The target is an N-acetyltransferase from Flavobacteriaceae, one of the enzymes that move an acetyl group from acetyl-CoA onto an amine. The sequence below may be one domain of it.

Target sequence: MNFDLQPFLENDLVTIRPLRGEDFEDLFKVASDSLIWEQHQNKDRYILKEFNRFFEESLASRGALLIQDRQSKNVVGSSRFKIVDEIDSVVEIGWSFLARHYWGGLYNREIKKLMVNYALKSCRNVVFYVHPKNFRSQRALEKIGAKRLNETEKTWVLPEEEGITYVIWSPL

The binder is a nanobody, a single antibody domain that reaches its target mainly through three loops, CDR1, CDR2 and CDR3. Residues are numbered sequentially along each chain as shown, not by an antibody scheme.

Starting binder sequence: QVQLQESGGGLVQAGGSLRLSCAVSGITLSSYAMYWYRQAPGKQRELVAIIFRGGFARYADSAKGRFTISRDNTKNTVYLQMDNLKPEDTAVYYCNAKGKYDTYWGQGTQVTVSS

Structure prediction before any mutation:
């Protein structure tokens, strides 16, 4: 499959572009809010050393993206594309977080719409892996129509045995 | 050499059921995403169902709720269970295997649904 992991995308609310090394400080201002991470497996990402490790991994993935508010240009957060399986045509959207003042409104849905619809031009399945205790992310995915895979629907599972897999295969 | 052999087609009355099989040789089924297509006379071939290597299935709108795709990797066989058949389901049904670098087609099996 021919899939560009780091596109430039935009709509009325946000722009999305490749993550760059110089984005560290602006993104850390968002990530340093400990309340973002409470339901995540990695609850310590608000700490500078932990975020630096996460940020370096994001750059090394060559799939990480910076999300900015289209009007204010403020950093909203980050997300990442990853090719999971070329045969089954699966792309993951993950490693996502947003500044808390963007929660509960239209931003998460519009960001997912941009990323999902872009990915579905080149793949058949968009997946999300969610921690079982990340109830906020589970509810958000179900609201946009993602289907939770059951135990007999195998194998796009990350190495973490406790993860929940959601899939989207139609444009939002 | 790789062969995909469809079977289980035939003549059936509307409302009836058929189960198609695709027996695969020369490749290991678990390395492939498996597809059913169909082609009615004078029409373009259309996707009916997909079963991915992970076991997740996806259906065309015309097949949802009536057809079920499944795979048995130990028997190297893919199935299409077709229920509540309609005359518009009349077509040649083709099995298709898609791997990372290769694609294989069966010769097809005729399904005819009478009123």
């Amino acid at each position: 499959m021919n899939f560009d992991l780091q596109p430039f995308l935009e709509n009325d609310l946000v722009t999305i572009r490749p993550l760059r090394g110089e984005d560290f400080e602006d993104l850390f201002k968002v990530a340093s809010d400990s309340l973002i991470w409470e339901q995540h497996q990695n609850k310590d990402r608000y700490i500078l050393k932990e975020f630096n490790r996460f940020f370096e991994e994001s750059l090394a993935s060559r799939g990480a993206l910076l999300i900015q508010d289209r009007q204010s240009k403020n950093v909203v957060g980050s997300s990442r594309f990853k090719i999971v399986d070329e045969i089954d045509s699966v792309v993951e959207i993950g490693w996502s977080f947003l500044a808390r003042h963007y929660w509960g409104g239209l931003y998460n849905r519009e960001i997912k719409k941009l990323m999902v619809n872009y990915a579905l031009k080149s793949c058949r399945n968009v997946v999300f892996y969610v921690h079982p205790k990340n109830f906020r992310s589970q509810r958000a995915l179900e609201k946009i129509g993602a289907k939770r895979l059951n135990e007999t629907e195998k194998t796009w599972v990350l190495p973490e045995e406790e993860g929940i897999t959601y899939v989207i295969w139609s444009p939002l | 050499q790789v062969q995909l052999q469809e079977s289980g087609g035939g003549l059936v009355q509307a409302g009836g059921s058929l189960r198609l099989s695709c027996a695969v040789s020369g490749i290991t089924l678990s390395s492939y995403a498996m597809y059913w297509y169909r082609q009615a006379p004078g029409k373009q071939r259309e996707l009916v169902a997909i079963i991915f290597r992970g076991g997740f299935a996806r259906y065309a709108d015309s097949a949802k709720g009536r057809f079920t795709i499944s795979r048995d990797n130990t028997k190297n066989t893919v199935y299409l269970q077709m229920d509540n058949l309609k005359p518009e389901d009349t077509a040649v049904y083709y099995c298709n295997a898609k791997g990372k670098y290769d694609t294989y087609w069966g010769q097809g099996t005729q399904v005819t649904v009478s009123s």

The site on the target combines acidic D85 and D88, with I87 between them, a polar stretch at R124 and N125, and a greasy region around W156, W169 and L172. Most of the starting contacts come from the binder's CDR2. There, R53 forms salt bridges with D85 and D88, F52 lies against D88, N125 and W156, F56 reaches W156 and W169, I50 meets R124, and R58 meets W169. From CDR3, K100 rests on I87. All structures and binding outcomes described here are computer predictions, not measurements.

The first variant carries G54H, in CDR2. Glycine has no side chain, and in the parent sequence G54 only grazes the target's D88. In our computational screen, G54H is predicted to leave binding essentially unchanged, so the parent sequence stays as it is. H54 now lies against the target's W156, and the binder's R58 gains a hydrogen bond to the backbone of S170. These additions apparently bring no net benefit.

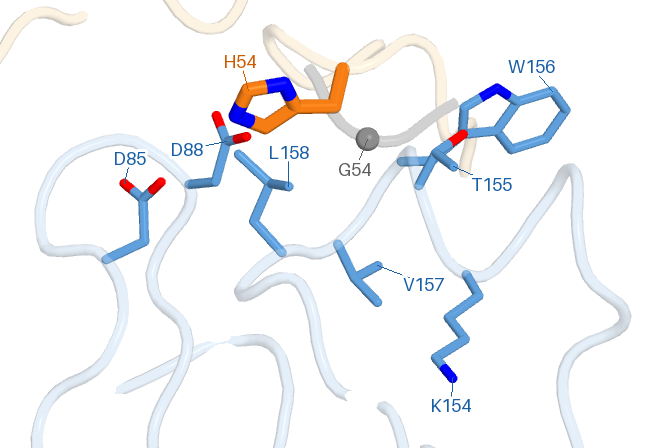
Close-up of G54H, with the old side chain gray, the new one orange and target residues including D88 and W156 in blue. These views use one predicted model apiece and draw its polar contacts as dashes; only those that persist from model to model count as bonds in the text.

The next variant combines Y32L in CDR1 with R53Y and R58E in CDR2. In the parent sequence, Y32 lightly touches the target's I87, R53 pairs with D85 and D88, and R58 covers W169. With Y32L + R53Y + R58E in place, predicted binding falls sharply, and the parent sequence is kept. The model no longer places the binder with confidence. Losing the positive charge of R53 beside two acids is a likely contributor, though the three substitutions cannot be separated.

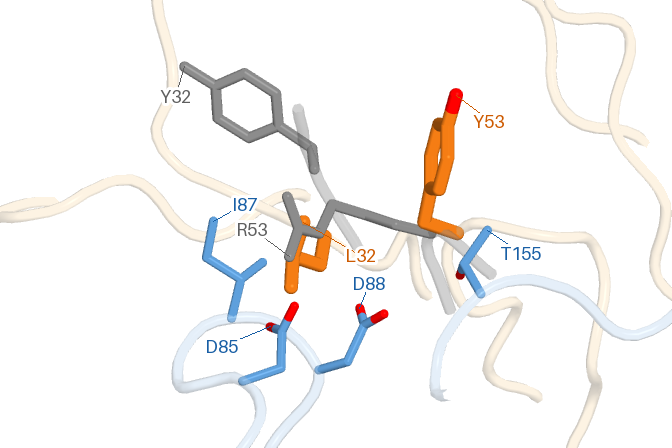
Close-up of R53Y and Y32L laid onto the parent's pose, near target residues D85, I87 and D88.

Now consider position 50 in CDR2, where the parent's I50 sits against the target's R124. Change: I50D. Predicted effect on the binder's hold on the target: looser, so I50 remains. D50 does form a salt bridge with R124, but the binder's F52 loses its contact with W156, which may cost more than the new charge pair returns.

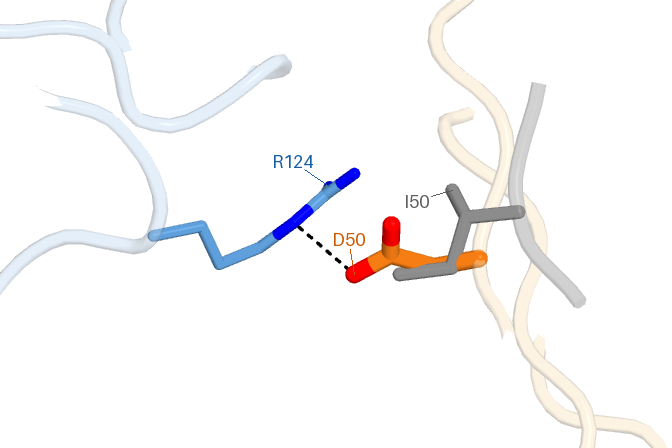
Close-up of I50D beside the target's R124.

The next substitution is Y59I, at the end of CDR2, where Y59 has no steady contact with the target. For binding to the target, Y59I is predicted to be beneficial, and it is carried into the parent sequence. I59 makes a slight contact with the target's L172. Two greasy side chains suit each other, but so small a contact may not be the whole explanation.

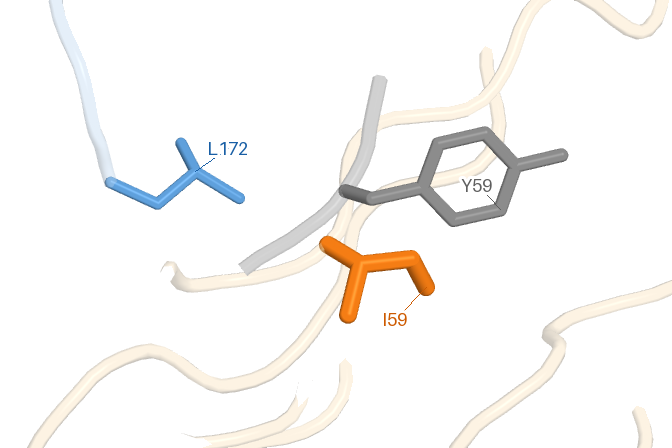
Close-up of Y59I near the target's L172.

With I59 in place, the following variant joins S31Y and Y35N in CDR1 to R58L in CDR2. In the parent sequence, S31 skims the target's I87, Y35 skims R124, and R58 hydrogen-bonds to N125 while covering W169 and L172. If S31Y + Y35N + R58L goes ahead, the parent sequence is predicted to remain much the better binder. L58 keeps its contacts with W169 and L172, and the binder's K100 gains a salt bridge with E86. However, leucine cannot replace arginine's hydrogen bond to N125, and N35 loses touch with R124. Either loss may matter.

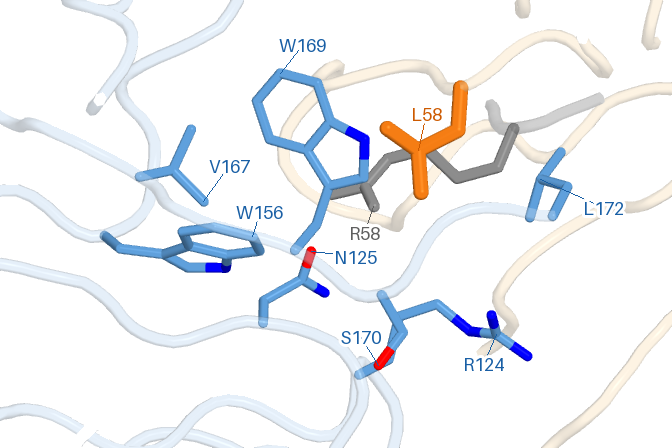
Close-up of R58L among target residues N125, W169 and L172.

A33R comes next, in CDR1, where small A33 sits close to the target's I87 and D88. In our computational screen, A33R is predicted to weaken binding severely, and A33 stays. The model loses its confident placement of the binder. Arginine's positive charge could in principle suit D88, so its bulk is the likelier problem.

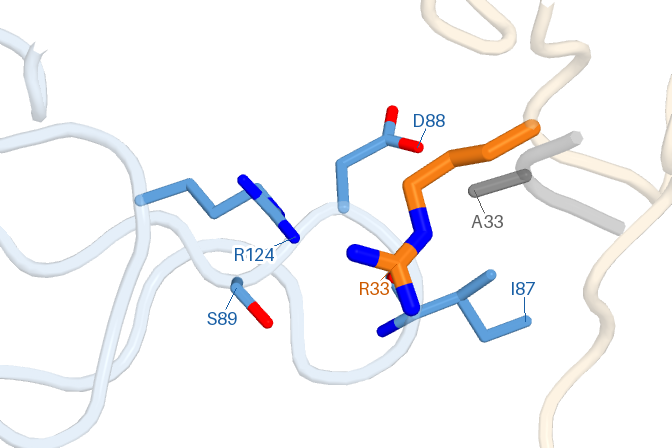
Close-up of A33R near target residues I87, D88 and R124.

Another variant brings together R53K and R58K in CDR2 and G99Y in CDR3. The parent's R53 holds D85 and D88, R58 bonds to N125 and covers W169 and L172, and G99 lightly touches I87. With R53K + R58K + G99Y in place, predicted binding falls steeply, and the parent sequence is retained. No reliable placement emerges, even though both lysines keep the positive charge. Charge alone may not be enough here, but the bulky Y99 could equally be to blame.

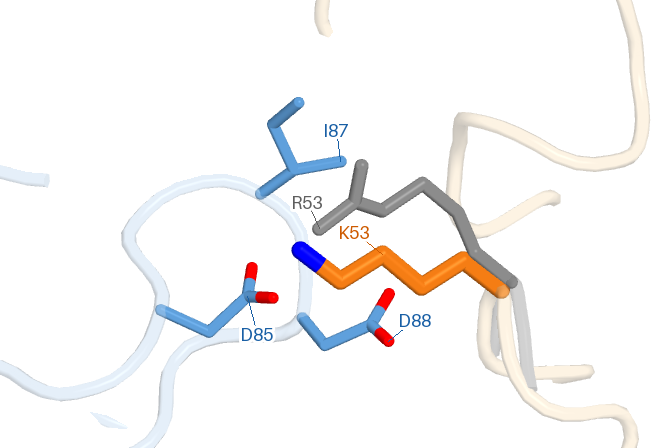
Close-up of R53K laid onto the parent's pose, near target residues D85, I87 and D88.

Back in CDR1, S31 and A33 both lie lightly against the target's I87, and A33 also touches D88. Change: S31L + A33E. Predicted effect on the binder's hold on the target: far looser, so neither is kept. The binder's position becomes uncertain. E33 would bring negative charge, as well as size, close to D88, a plausible source of trouble.

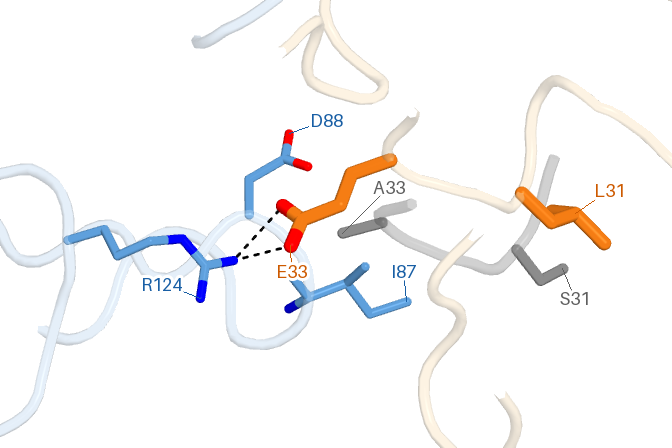
Close-up of A33E and S31L near target residues I87, D88 and R124.

A33L tests the same spot alone, with a side chain that is larger than alanine but uncharged. For binding to the target, A33L is predicted to be strongly detrimental, and A33 stays again. L33 actually makes a fuller contact with the target's I87. Since greasy character should suit isoleucine, size is again the likelier fault.

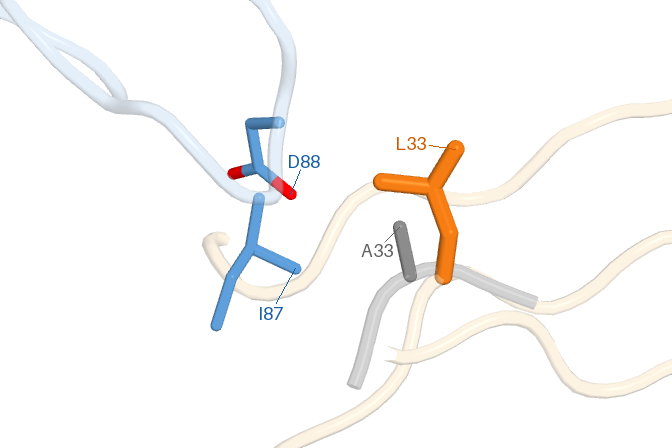
Close-up of A33L against target residues I87 and D88.

The next variant pairs R53D in CDR2 with K100R in CDR3. In the parent sequence, R53 forms its salt bridges with D85 and D88, and K100 rests on I87. If R53D + K100R goes ahead, the parent sequence is predicted to remain the better binder by a wide margin. Confidence in the binder's placement disappears. D53 would set a negative charge facing two others, and the expected repulsion is a likely reason.

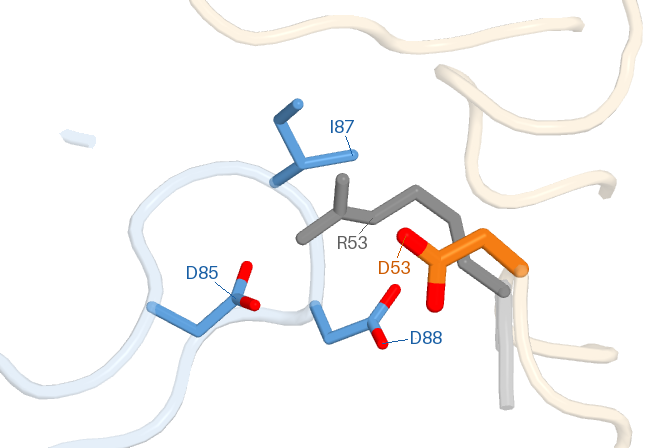
Close-up of R53D laid onto the parent's pose, near target residues D85, I87 and D88.

F52M + R53Y alters two neighbors in CDR2. The parent's F52 spans the target's D88, R124, N125 and W156, while R53 holds the acids. In our computational screen, F52M + R53Y is predicted to weaken binding greatly, and both original residues stay. The model finds no dependable placement. The variant gives up an aromatic ring near W156 and a positive charge near D85 and D88, and either loss could contribute.

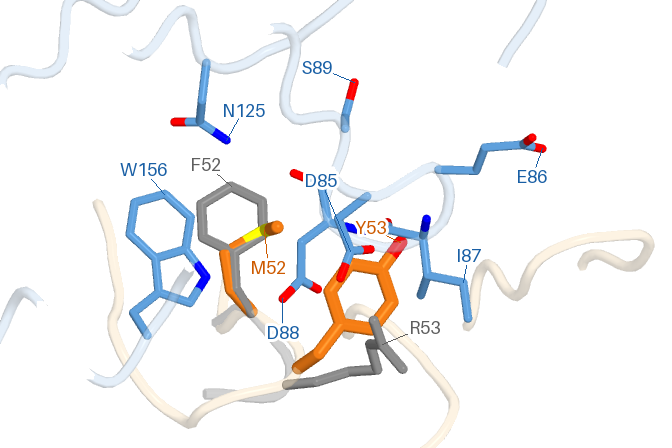
Close-up of R53Y and F52M laid onto the parent's pose, near target residues D85, D88, N125 and W156.

R53S + I59L follows, also in CDR2, replacing the arginine that pairs with D85 and D88 and the isoleucine that brushes L172. With R53S + I59L in place, predicted binding drops heavily, and the parent sequence is unchanged. Again the binder cannot be placed with confidence. Serine is short and uncharged, so it cannot form the salt bridges, which probably matters more than exchanging one greasy residue for another.

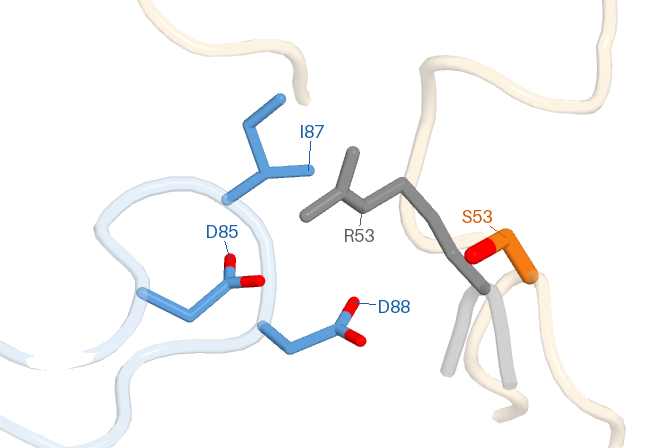
Close-up of R53S laid onto the parent's pose, near target residues D85, I87 and D88.

The next variant spans two loops. G54 lightly touches the target's D88 and W156, F56 covers E153, W156 and W169, and K100 rests on I87. Change: G54A + F56L + K100G. Predicted effect on the binder's hold on the target: tighter, so all three enter the parent sequence. A54 now lies against W156, and its backbone hydrogen-bonds to D88. L56 gives up W169, and G100 only grazes I87. The gains at position 54 may offset those losses, but no single substitution can be credited.

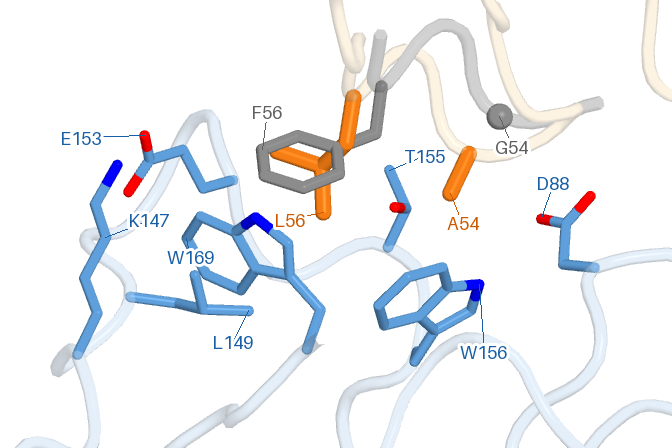
Close-up of F56L and G54A near target residues D88, E153, W156 and W169.

From this updated parent, L56I + G100K changes position 56, where L56 touches E153 and W156, and returns lysine to position 100, where G100 has little hold on I87. For binding to the target, L56I + G100K is predicted to be beneficial, and both are carried forward. K100 regains its contact with I87, a plausible help, while I56 keeps W156 but leaves E153. The two effects remain entangled.

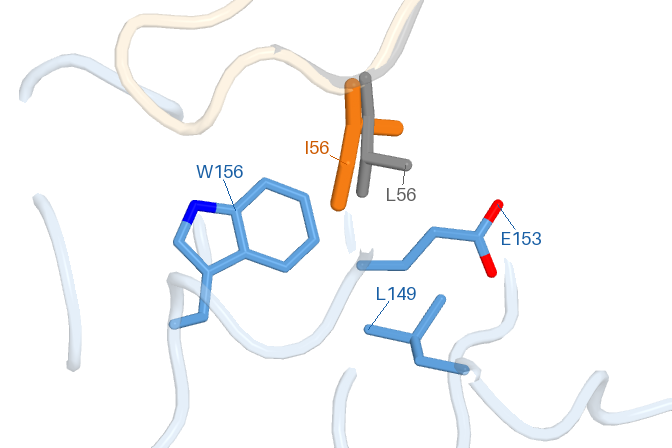
Close-up of L56I near target residues L149, E153 and W156.

I56F + I59Y then puts the starting residues back at two CDR2 positions. In the parent sequence, I56 lies against the target's W156 and I59 brushes L172. If I56F + I59Y goes ahead, the parent sequence is predicted to remain far the better binder, so both isoleucines stay. F56 regains E153 alongside W156, and Y59 still brushes L172. The contacts therefore do not explain the loss.

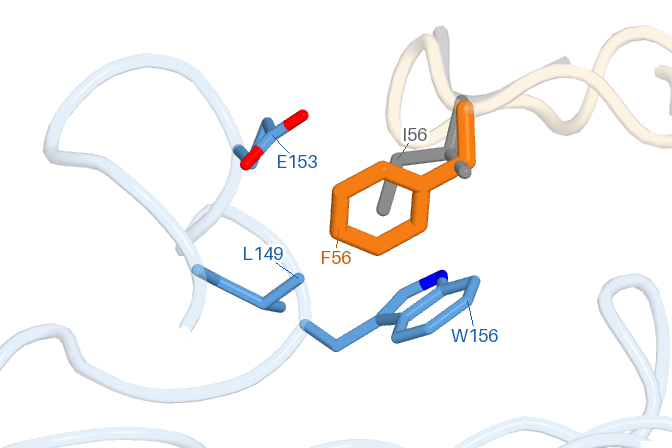
Close-up of I56F near target residues L149, E153 and W156.

The overall best is thus the parent sequence carrying Y59I + G54A + F56I relative to the start, with K100 restored. It is predicted to bind far better than the starting design, and its modelled interface is confident.

Final binder sequence: QVQLQESGGGLVQAGGSLRLSCAVSGITLSSYAMYWYRQAPGKQRELVAIIFRAGIARIADSAKGRFTISRDNTKNTVYLQMDNLKPEDTAVYYCNAKGKYDTYWGQGTQVTVSS

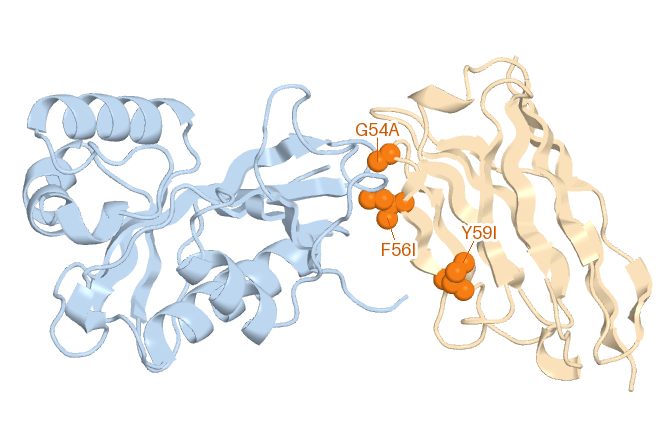
The whole final complex, with the target pale blue, the binder pale orange and the side chains that differ from the start shown as orange spheres.

What does this target want from a binder? The predictions favor a CDR2 that meets acid with positive charge and tryptophan with greasy side chains. R53 is the clearest charged anchor, facing D85 and D88: tyrosine, lysine, aspartate and serine all appear in variants predicted to be much weaker, though always with other substitutions. R58 also looks worth keeping for N125, W169 and L172, with the same caveat. An aromatic residue at 52 suits the area around W156, although its one replacement came alongside a change at R53. Position 50 favors greasy isoleucine over aspartate, even with R124 nearby.

Position 33 appears to need a small residue: arginine and leucine each fail there alone in the predictions, and glutamate fails in company. At 59, isoleucine is favored over tyrosine. Alanine at 54 and isoleucine at 56 belong to the best design, but their separate contributions are unknown. Lysine at 100 fits I87, yet glycine there was tolerated within one combination predicted to be an improvement. Above all, the predictions favor keeping negative charge away from D85 and D88 and bulk away from position 33. They also warn that an added contact does not guarantee stronger predicted binding.